A surface that mixes aromatic rings with exposed backbone and scattered charges poses a double problem: a binder has to cover the nonpolar parts without stranding polar groups away from water. The site considered here lies on a DUF427 domain-containing protein from Alphaproteobacteria.

The target sequence, possibly one domain of that protein: MAEAIWNGVTLAEADTIAHVEGNIYFPIDAVNWDYLRHSRDFPITFCHWKGFASYFDVIVAGKKNIGAAWHYEEPYEEASLIKDHIAFWKGVEIKNAPQKGRGVVEPSPSHRGNKSGWEALCWLIRHSKGSTLDANEIFKNTEITEAEFDLAWDMPDVQRYAKRYRWSVEKRTPLILKRSEGPPVEIF

The starting design, a 63-residue minibinder: MSRRERRREIFERLFKKYDRLFEEYLESPNRDKSISEEVMGLIMLAMMFDDYRREVRRRERRR

Structure prediction before any mutation:
């Protein structure tokens, strides 16, 4: 029986688990929800073939492990086996997990097609051949407004982030962002 | 404090929060390695702006 353990307590225990990308996923029925709550601090994250992950805090004896568990509430078809399953990280120990549990899904990467807006943005940016993005490509896919962008762009912390990832404003009317080649840089 | 100054303070706080948590995510076993750090950074900014809009609306409503 597989177990997930943190700070001396068993968070989940199951005979059958799903094994995807080296992660052990426990059925939600196998989870002790006294120790988990939806995280208000760890952001939702995106996977191009699994969908959007939401995170849970693990709380044991007043000690909190922020975002130490995740699930895909509405996974894409290729990842349907992990629907209603919870996975753990950040020091949560997994014991007795079978190496060949319930199915492993390793589908081919999906094309843009009828994917979500976030997935479409990730696909577009990853496959872009150019070093520029115009306002329509960015704001349509992210749903932010140009005014909100203008408010934020000149702030020092945003500029530091943009420089780290090599993005700069080429033009303001119309808005065009430009990315220089190279790996992320460290800015002090 | 002006409305502009209050909005900037909210944005600065949220940006620091998301930047810290994004660094944790880059070490996550749930990380989508087919997406570059640059693309994930843009996605994080979009999510932070959504959180920003919600907080601004909340603070600027009186009901």
């Amino acid at each position: 029986m597989a177990e997930a353990i943190w700070n001396g307590v068993t968070l989940a225990e199951a005979d059958t688990i799903a094994h995807v990308e080296g992660n052990i996923y426990f059925p939600i029925d196998a989870v002790n929800w006294d120790y988990l709550r939806h995280s208000r601090d760890f952001p939702i994250t995106f996977c191009h073939w699994k969908g959007f992950a939401s995170y849970f805090d693990v709380i044991v004896a007043g000690k909190k492990n922020i975002g130490a568990a995740w699930h895909y509430e509405e996974p894409y078809e290729e990842a349907s086996l992990i629907k209603d399953h919870i996975a753990f990280w950040k020091g949560v120990e997994i014991k007795n997990a079978p190496q060949k549990g319930r199915g492993v899904v390793e589908p081919s990467p999906s094309h843009r097609g009828n994917k979500s807006g976030w997935e479409a943005l990730c696909w577009l940016i990853r496959h872009s051949k150019g070093s520029t993005l115009d306002a329509n490509e960015i704001f349509k896919n992210t749903e932010i407004t140009e005014a909100e962008f203008d408010l934020a762009w000149d702030m020092p912390d945003v500029q530091r982030y943009a420089k780290r990832y090599r993005w700069s404003v080429e033009k303001r009317t119309p808005l065009i962002l430009k990315r220089s080649e190279g790996p992320p840089v460290e800015i002090f | 404090m002006s409305r502009r100054e209050r909005r900037r303070e909210i944005f600065e706080r949220l940006f620091k929060k998301y930047d810290r948590l994004f660094e944790e995510y880059l070490e996550s076993p749930n990380r989508d390695k087919s997406i570059s750090e640059e693309v994930m950074g843009l996605i994080m900014l979009a999510m932070m702006f959504d959180d920003y809009r919600r907080e601004v609306r909340r603070r600027e409503r009186r009901r």

All structures and binding outcomes here are computed estimates, and none has been measured.

The binder meets the target with two helices and the loop between them. Each variant is made from the reference, meaning the best design so far, and compared with it.

The first replacement is S34R, at a loop serine that hydrogen-bonds to target H48. The predicted outcome for binding is a steep decline. The variant has no reliable placement on the target, perhaps because arginine is too long to reproduce the close bond made by a small hydroxyl.

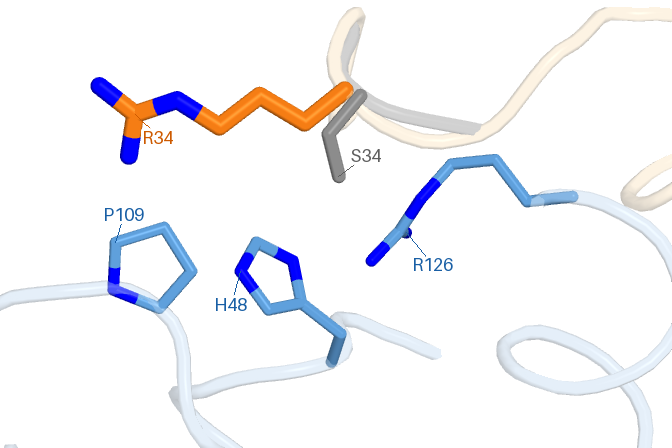
S34R laid onto the earlier pose near target H48, P109 and R126, with the old side chain gray, the new one orange and target residues blue. Here and below, any dashes link polar atoms that lie close in one sampled model; the text counts only contacts that most of the models share.

P29K replaces a loop proline that rests against target W70 and W89 and hydrogen-bonds through its backbone to target N23. It appears to impair predicted binding severely. No trustworthy complex emerges. Proline probably both stiffens the loop and offers the tryptophans a compact nonpolar surface, roles that suit a flexible, charged lysine poorly.

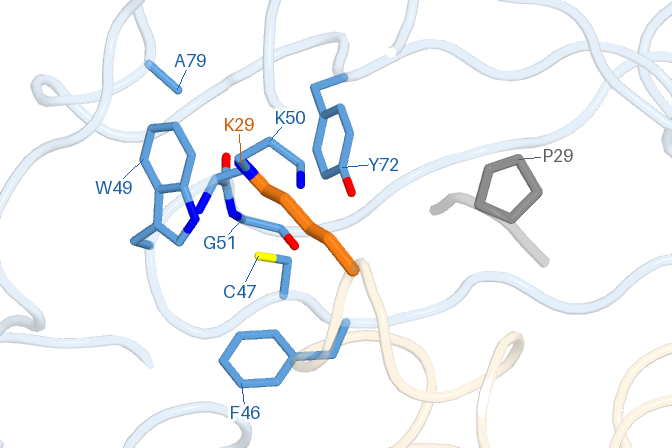
P29K laid onto the earlier pose, with target residues including F46, W49, K50 and Y72.

I43M alters a second-helix isoleucine that touches target W118. The variant is predicted to perform better than the reference, and takes its place. The methionine lies against target F46 instead, which suggests that a longer, unbranched chain can reach that ring and adapt to it.

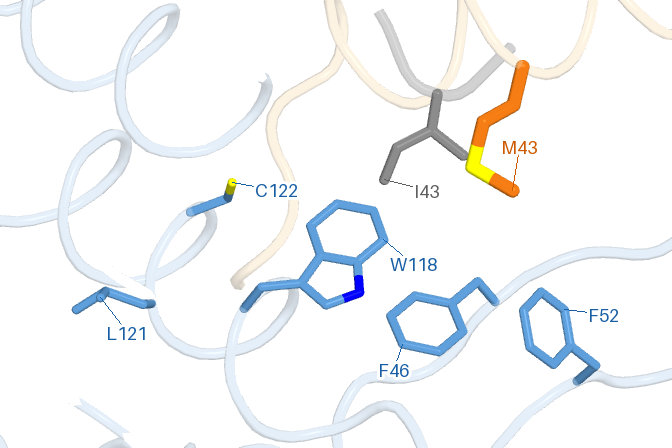
I43M with target F46, F52, W118, L121 and C122.

I35Q puts an amide where a loop isoleucine leans on target F46. Modelled affinity worsens. The binder shifts, and the glutamine finds no lasting partner, so the likely cost is the loss of nonpolar cover for the phenylalanine.

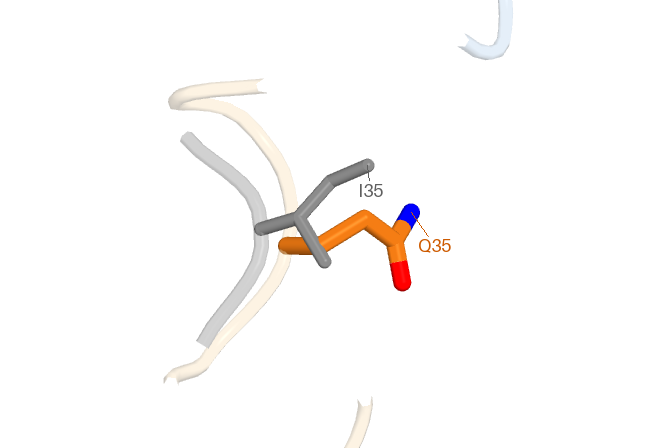
I35Q with the old binder laid onto the new pose and no target residue close enough to draw.

In the first helix, Y18I replaces a tyrosine that sits against target P43. The computed verdict is a large loss. The binding geometry becomes uncertain. Aromatic faces pair well with proline rings, and a shorter, branched side chain may be unable to supply that fit.

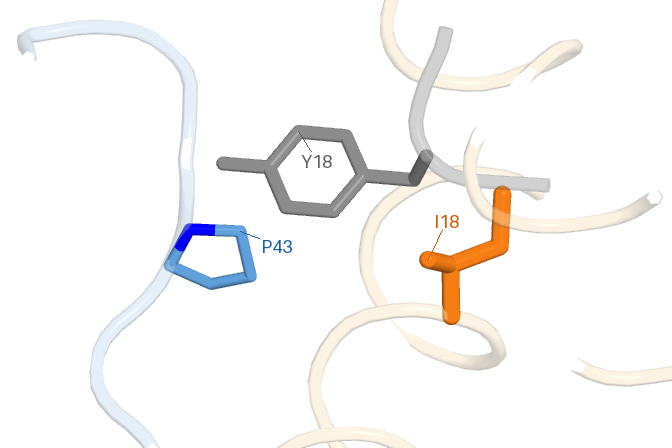
Y18I laid onto the earlier pose beside target P43.

Y25R changes another first-helix tyrosine, which contacts target F42 and T45. This variant is expected to be a far worse binder than the reference. It cannot be placed with confidence, plausibly because a mobile, charged chain is a poor stand-in for a ring over this uncharged patch.

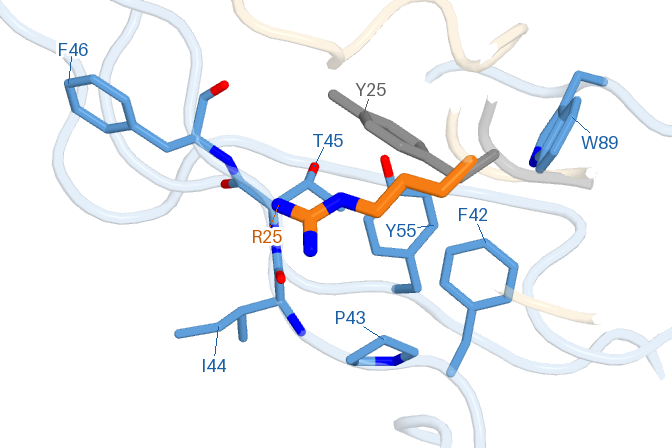
Y25R laid onto the earlier pose, with target residues including F42, T45, Y55 and W89.

S28M enlarges a loop serine lying against target W89. The result is a sharp fall in predicted binding. With no dependable structure the cause is open, but there may be room beside the tryptophan only for a small residue.

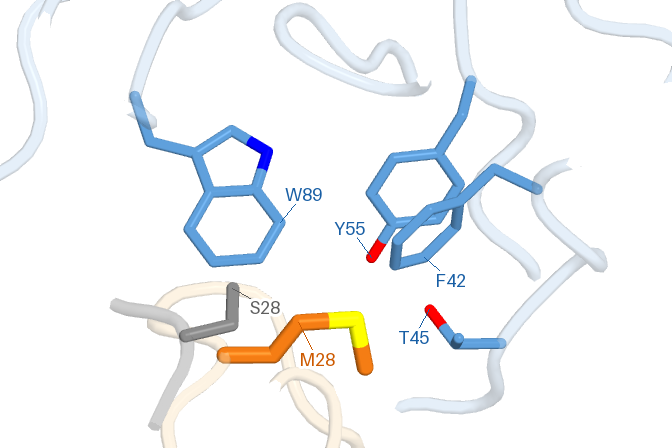
S28M laid onto the earlier pose near target F42, T45, Y55 and W89.

N30L replaces a loop asparagine that hydrogen-bonds to target Y55, W70 and Y72 and also nestles against W70 and Y72. It appears to weaken modelled binding greatly, leaving no credible bound arrangement. Leucine is similar in size but its side chain forms no hydrogen bonds, so this aromatic cluster seems to need a polar partner.

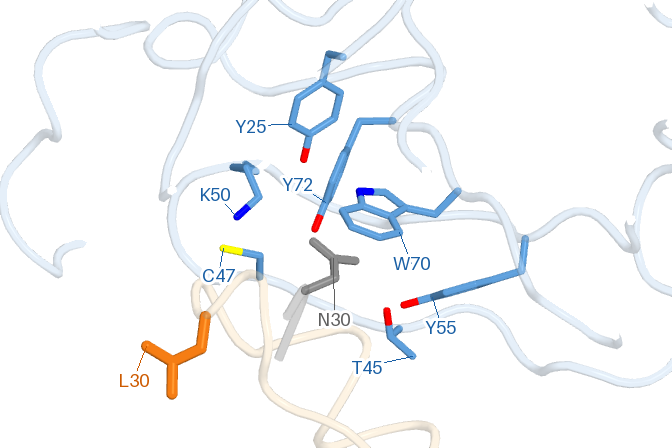
N30L laid onto the earlier pose, with target residues including Y55, W70 and Y72.

M43V shortens the second-helix methionine that now meets target F46. Predicted affinity drops, and methionine stays. Valine only grazes target I44. Like the original isoleucine, it branches close to the backbone and has less reach, which may explain why both trail methionine.

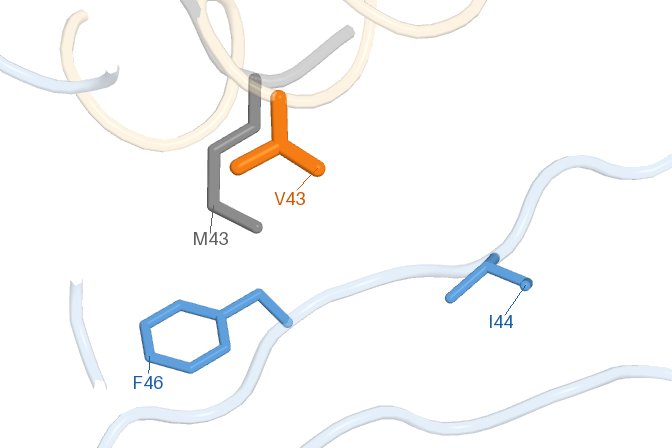
M43V near target I44 and F46, with the old binder laid onto the new pose.

One helical turn along, M47Q replaces a methionine that touches target I44. In the prediction, the variant performs far better than the reference, and it is carried forward with I43M. The binder repositions, and the glutamine contacts target P43 and I44 while hydrogen-bonding to the I44 backbone. The amide probably satisfies an exposed backbone group while the rest of the side chain preserves packing.

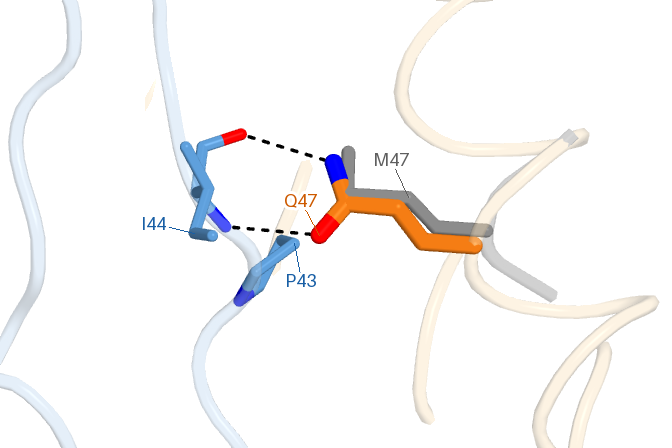
M47Q near target P43 and I44, with the old binder laid onto the new pose.

L21Y introduces a ring where a first-helix leucine contacts target D41, F42 and P43. The computed verdict is neutral, and leucine is retained. In a shifted pose the tyrosine keeps those neighbors and adds target I66. The contacts do not explain why the added reach brings no benefit.

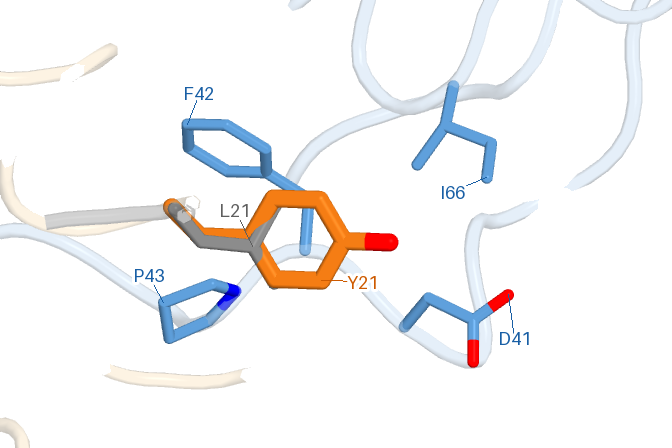
L21Y near target D41, F42, P43 and I66, with the old binder laid onto the new pose.

M44F changes a second-helix methionine resting on target P43. The predicted outcome is an improvement, so the reference becomes I43M/M44F/M47Q. The phenylalanine spans target P43 and T45, and as the pose adjusts, binder L21 loses touch with target D41. A broad, rigid ring plausibly covers this stretch better than a flexible chain.

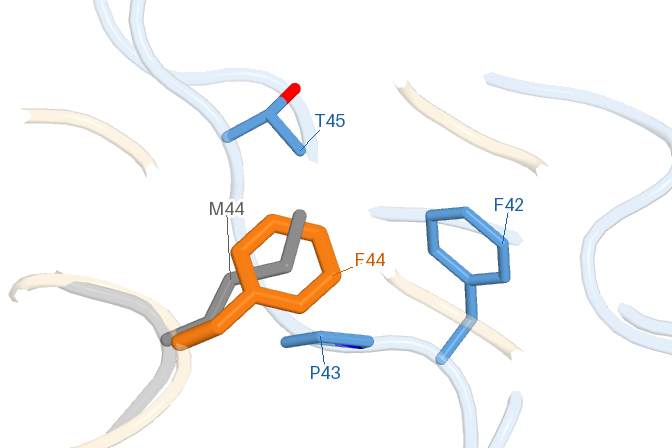
M44F near target F42, P43 and T45, with the old binder laid onto the new pose.

Q47V removes the glutamine that lies along target P43 and I44 and bonds to the I44 backbone. It appears to reduce computed binding. Valine keeps only the P43 contact, and the binder moves, bringing its A46 onto target W118 and its M40 off target T45. Both nonpolar residues tried here trail glutamine, which supports a role for the hydrogen bond.

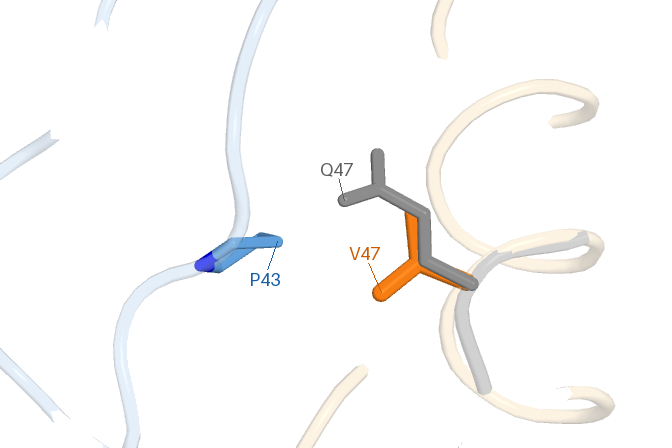
Q47V beside target P43, with the old binder laid onto the new pose.

D32Q replaces a loop aspartate that contacts target C47 and H48 and hydrogen-bonds to both the backbone and side chain of H48. Expected affinity worsens greatly. Glutamine holds on only to C47, and the interface rearranges. Binder Y18 and L21 leave target P43, and binder N30 loses its bond to target W70. New contacts from binder Y18, L21 and F44 to target D41, I66 and F42, respectively, do not compensate. The short carboxylate probably helps hold the whole binder in register.

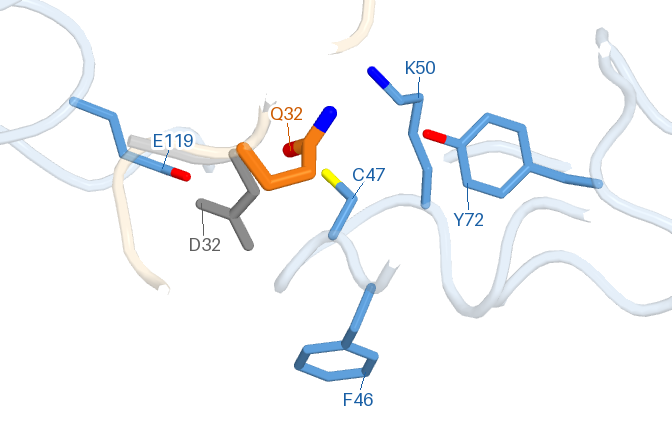
D32Q near target F46, C47, K50, Y72 and E119, with the old binder laid onto the new pose.

R7K exchanges a first-helix arginine that has no persistent contact with the target. The variant is predicted to perform on par with the reference and is not adopted. Although the pose moves, lysine likewise has no steady partner, consistent with a charge-preserving change outside the interface.

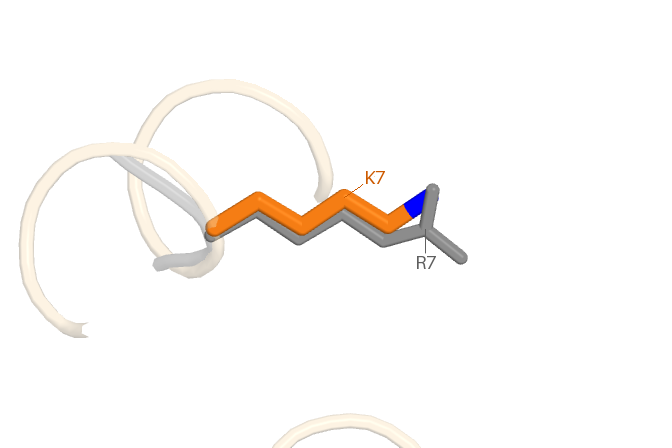
R7K with the old binder laid onto the new pose and no target residue near enough to show.

Y25R is now made in the I43M/M44F/M47Q background, where the tyrosine rests on target T45. The modelled verdict is a heavy loss, again without a reliable pose. The gains in the second helix apparently do not make up for putting arginine in place of this ring.

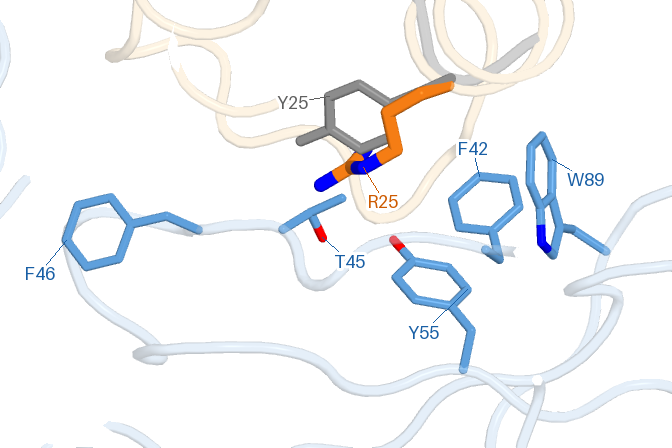
Y25R laid onto the earlier pose near target F42, T45, F46, Y55 and W89.

The best design overall is I43M/M44F/M47Q, which has a confidently modelled interface and is predicted to bind far better than the start.

Its sequence: MSRRERRREIFERLFKKYDRLFEEYLESPNRDKSISEEVMGLMFLAQMFDDYRREVRRRERRR

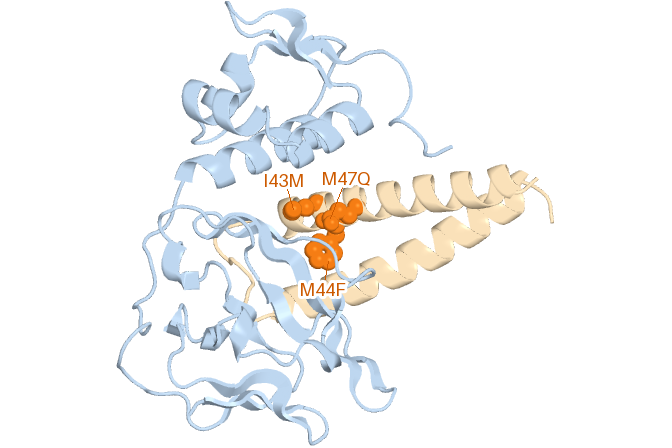
The whole final complex, with the target pale blue, the binder pale orange and the side chains that differ from the start as orange spheres.

The predictions favor a binder loop of compact, precisely placed residues: S28 and P29 against target W89, the N30 amide among target Y55, W70 and Y72, D32 and S34 bonded to target H48, and nonpolar I35 on target F46 and C47. In the first helix they favor the rings of Y18 and Y25 over target P43 and T45, while position 21 accepts leucine or tyrosine. Binder K17 and E24 form modelled salt bridges with target D41 and K90, though their value is untested.

In the second helix, the predictions favor a long, flexible nonpolar chain at 43 for target F46 and F52, an aromatic ring at 44 over target P43 and T45, and an amide at 47 that reaches the backbone of target I44. They argue against lengthening the loop's small side chains, removing its hydrogen bonds, making position 35 polar, giving up either interface tyrosine, or placing a short, branched residue at 43 or 47.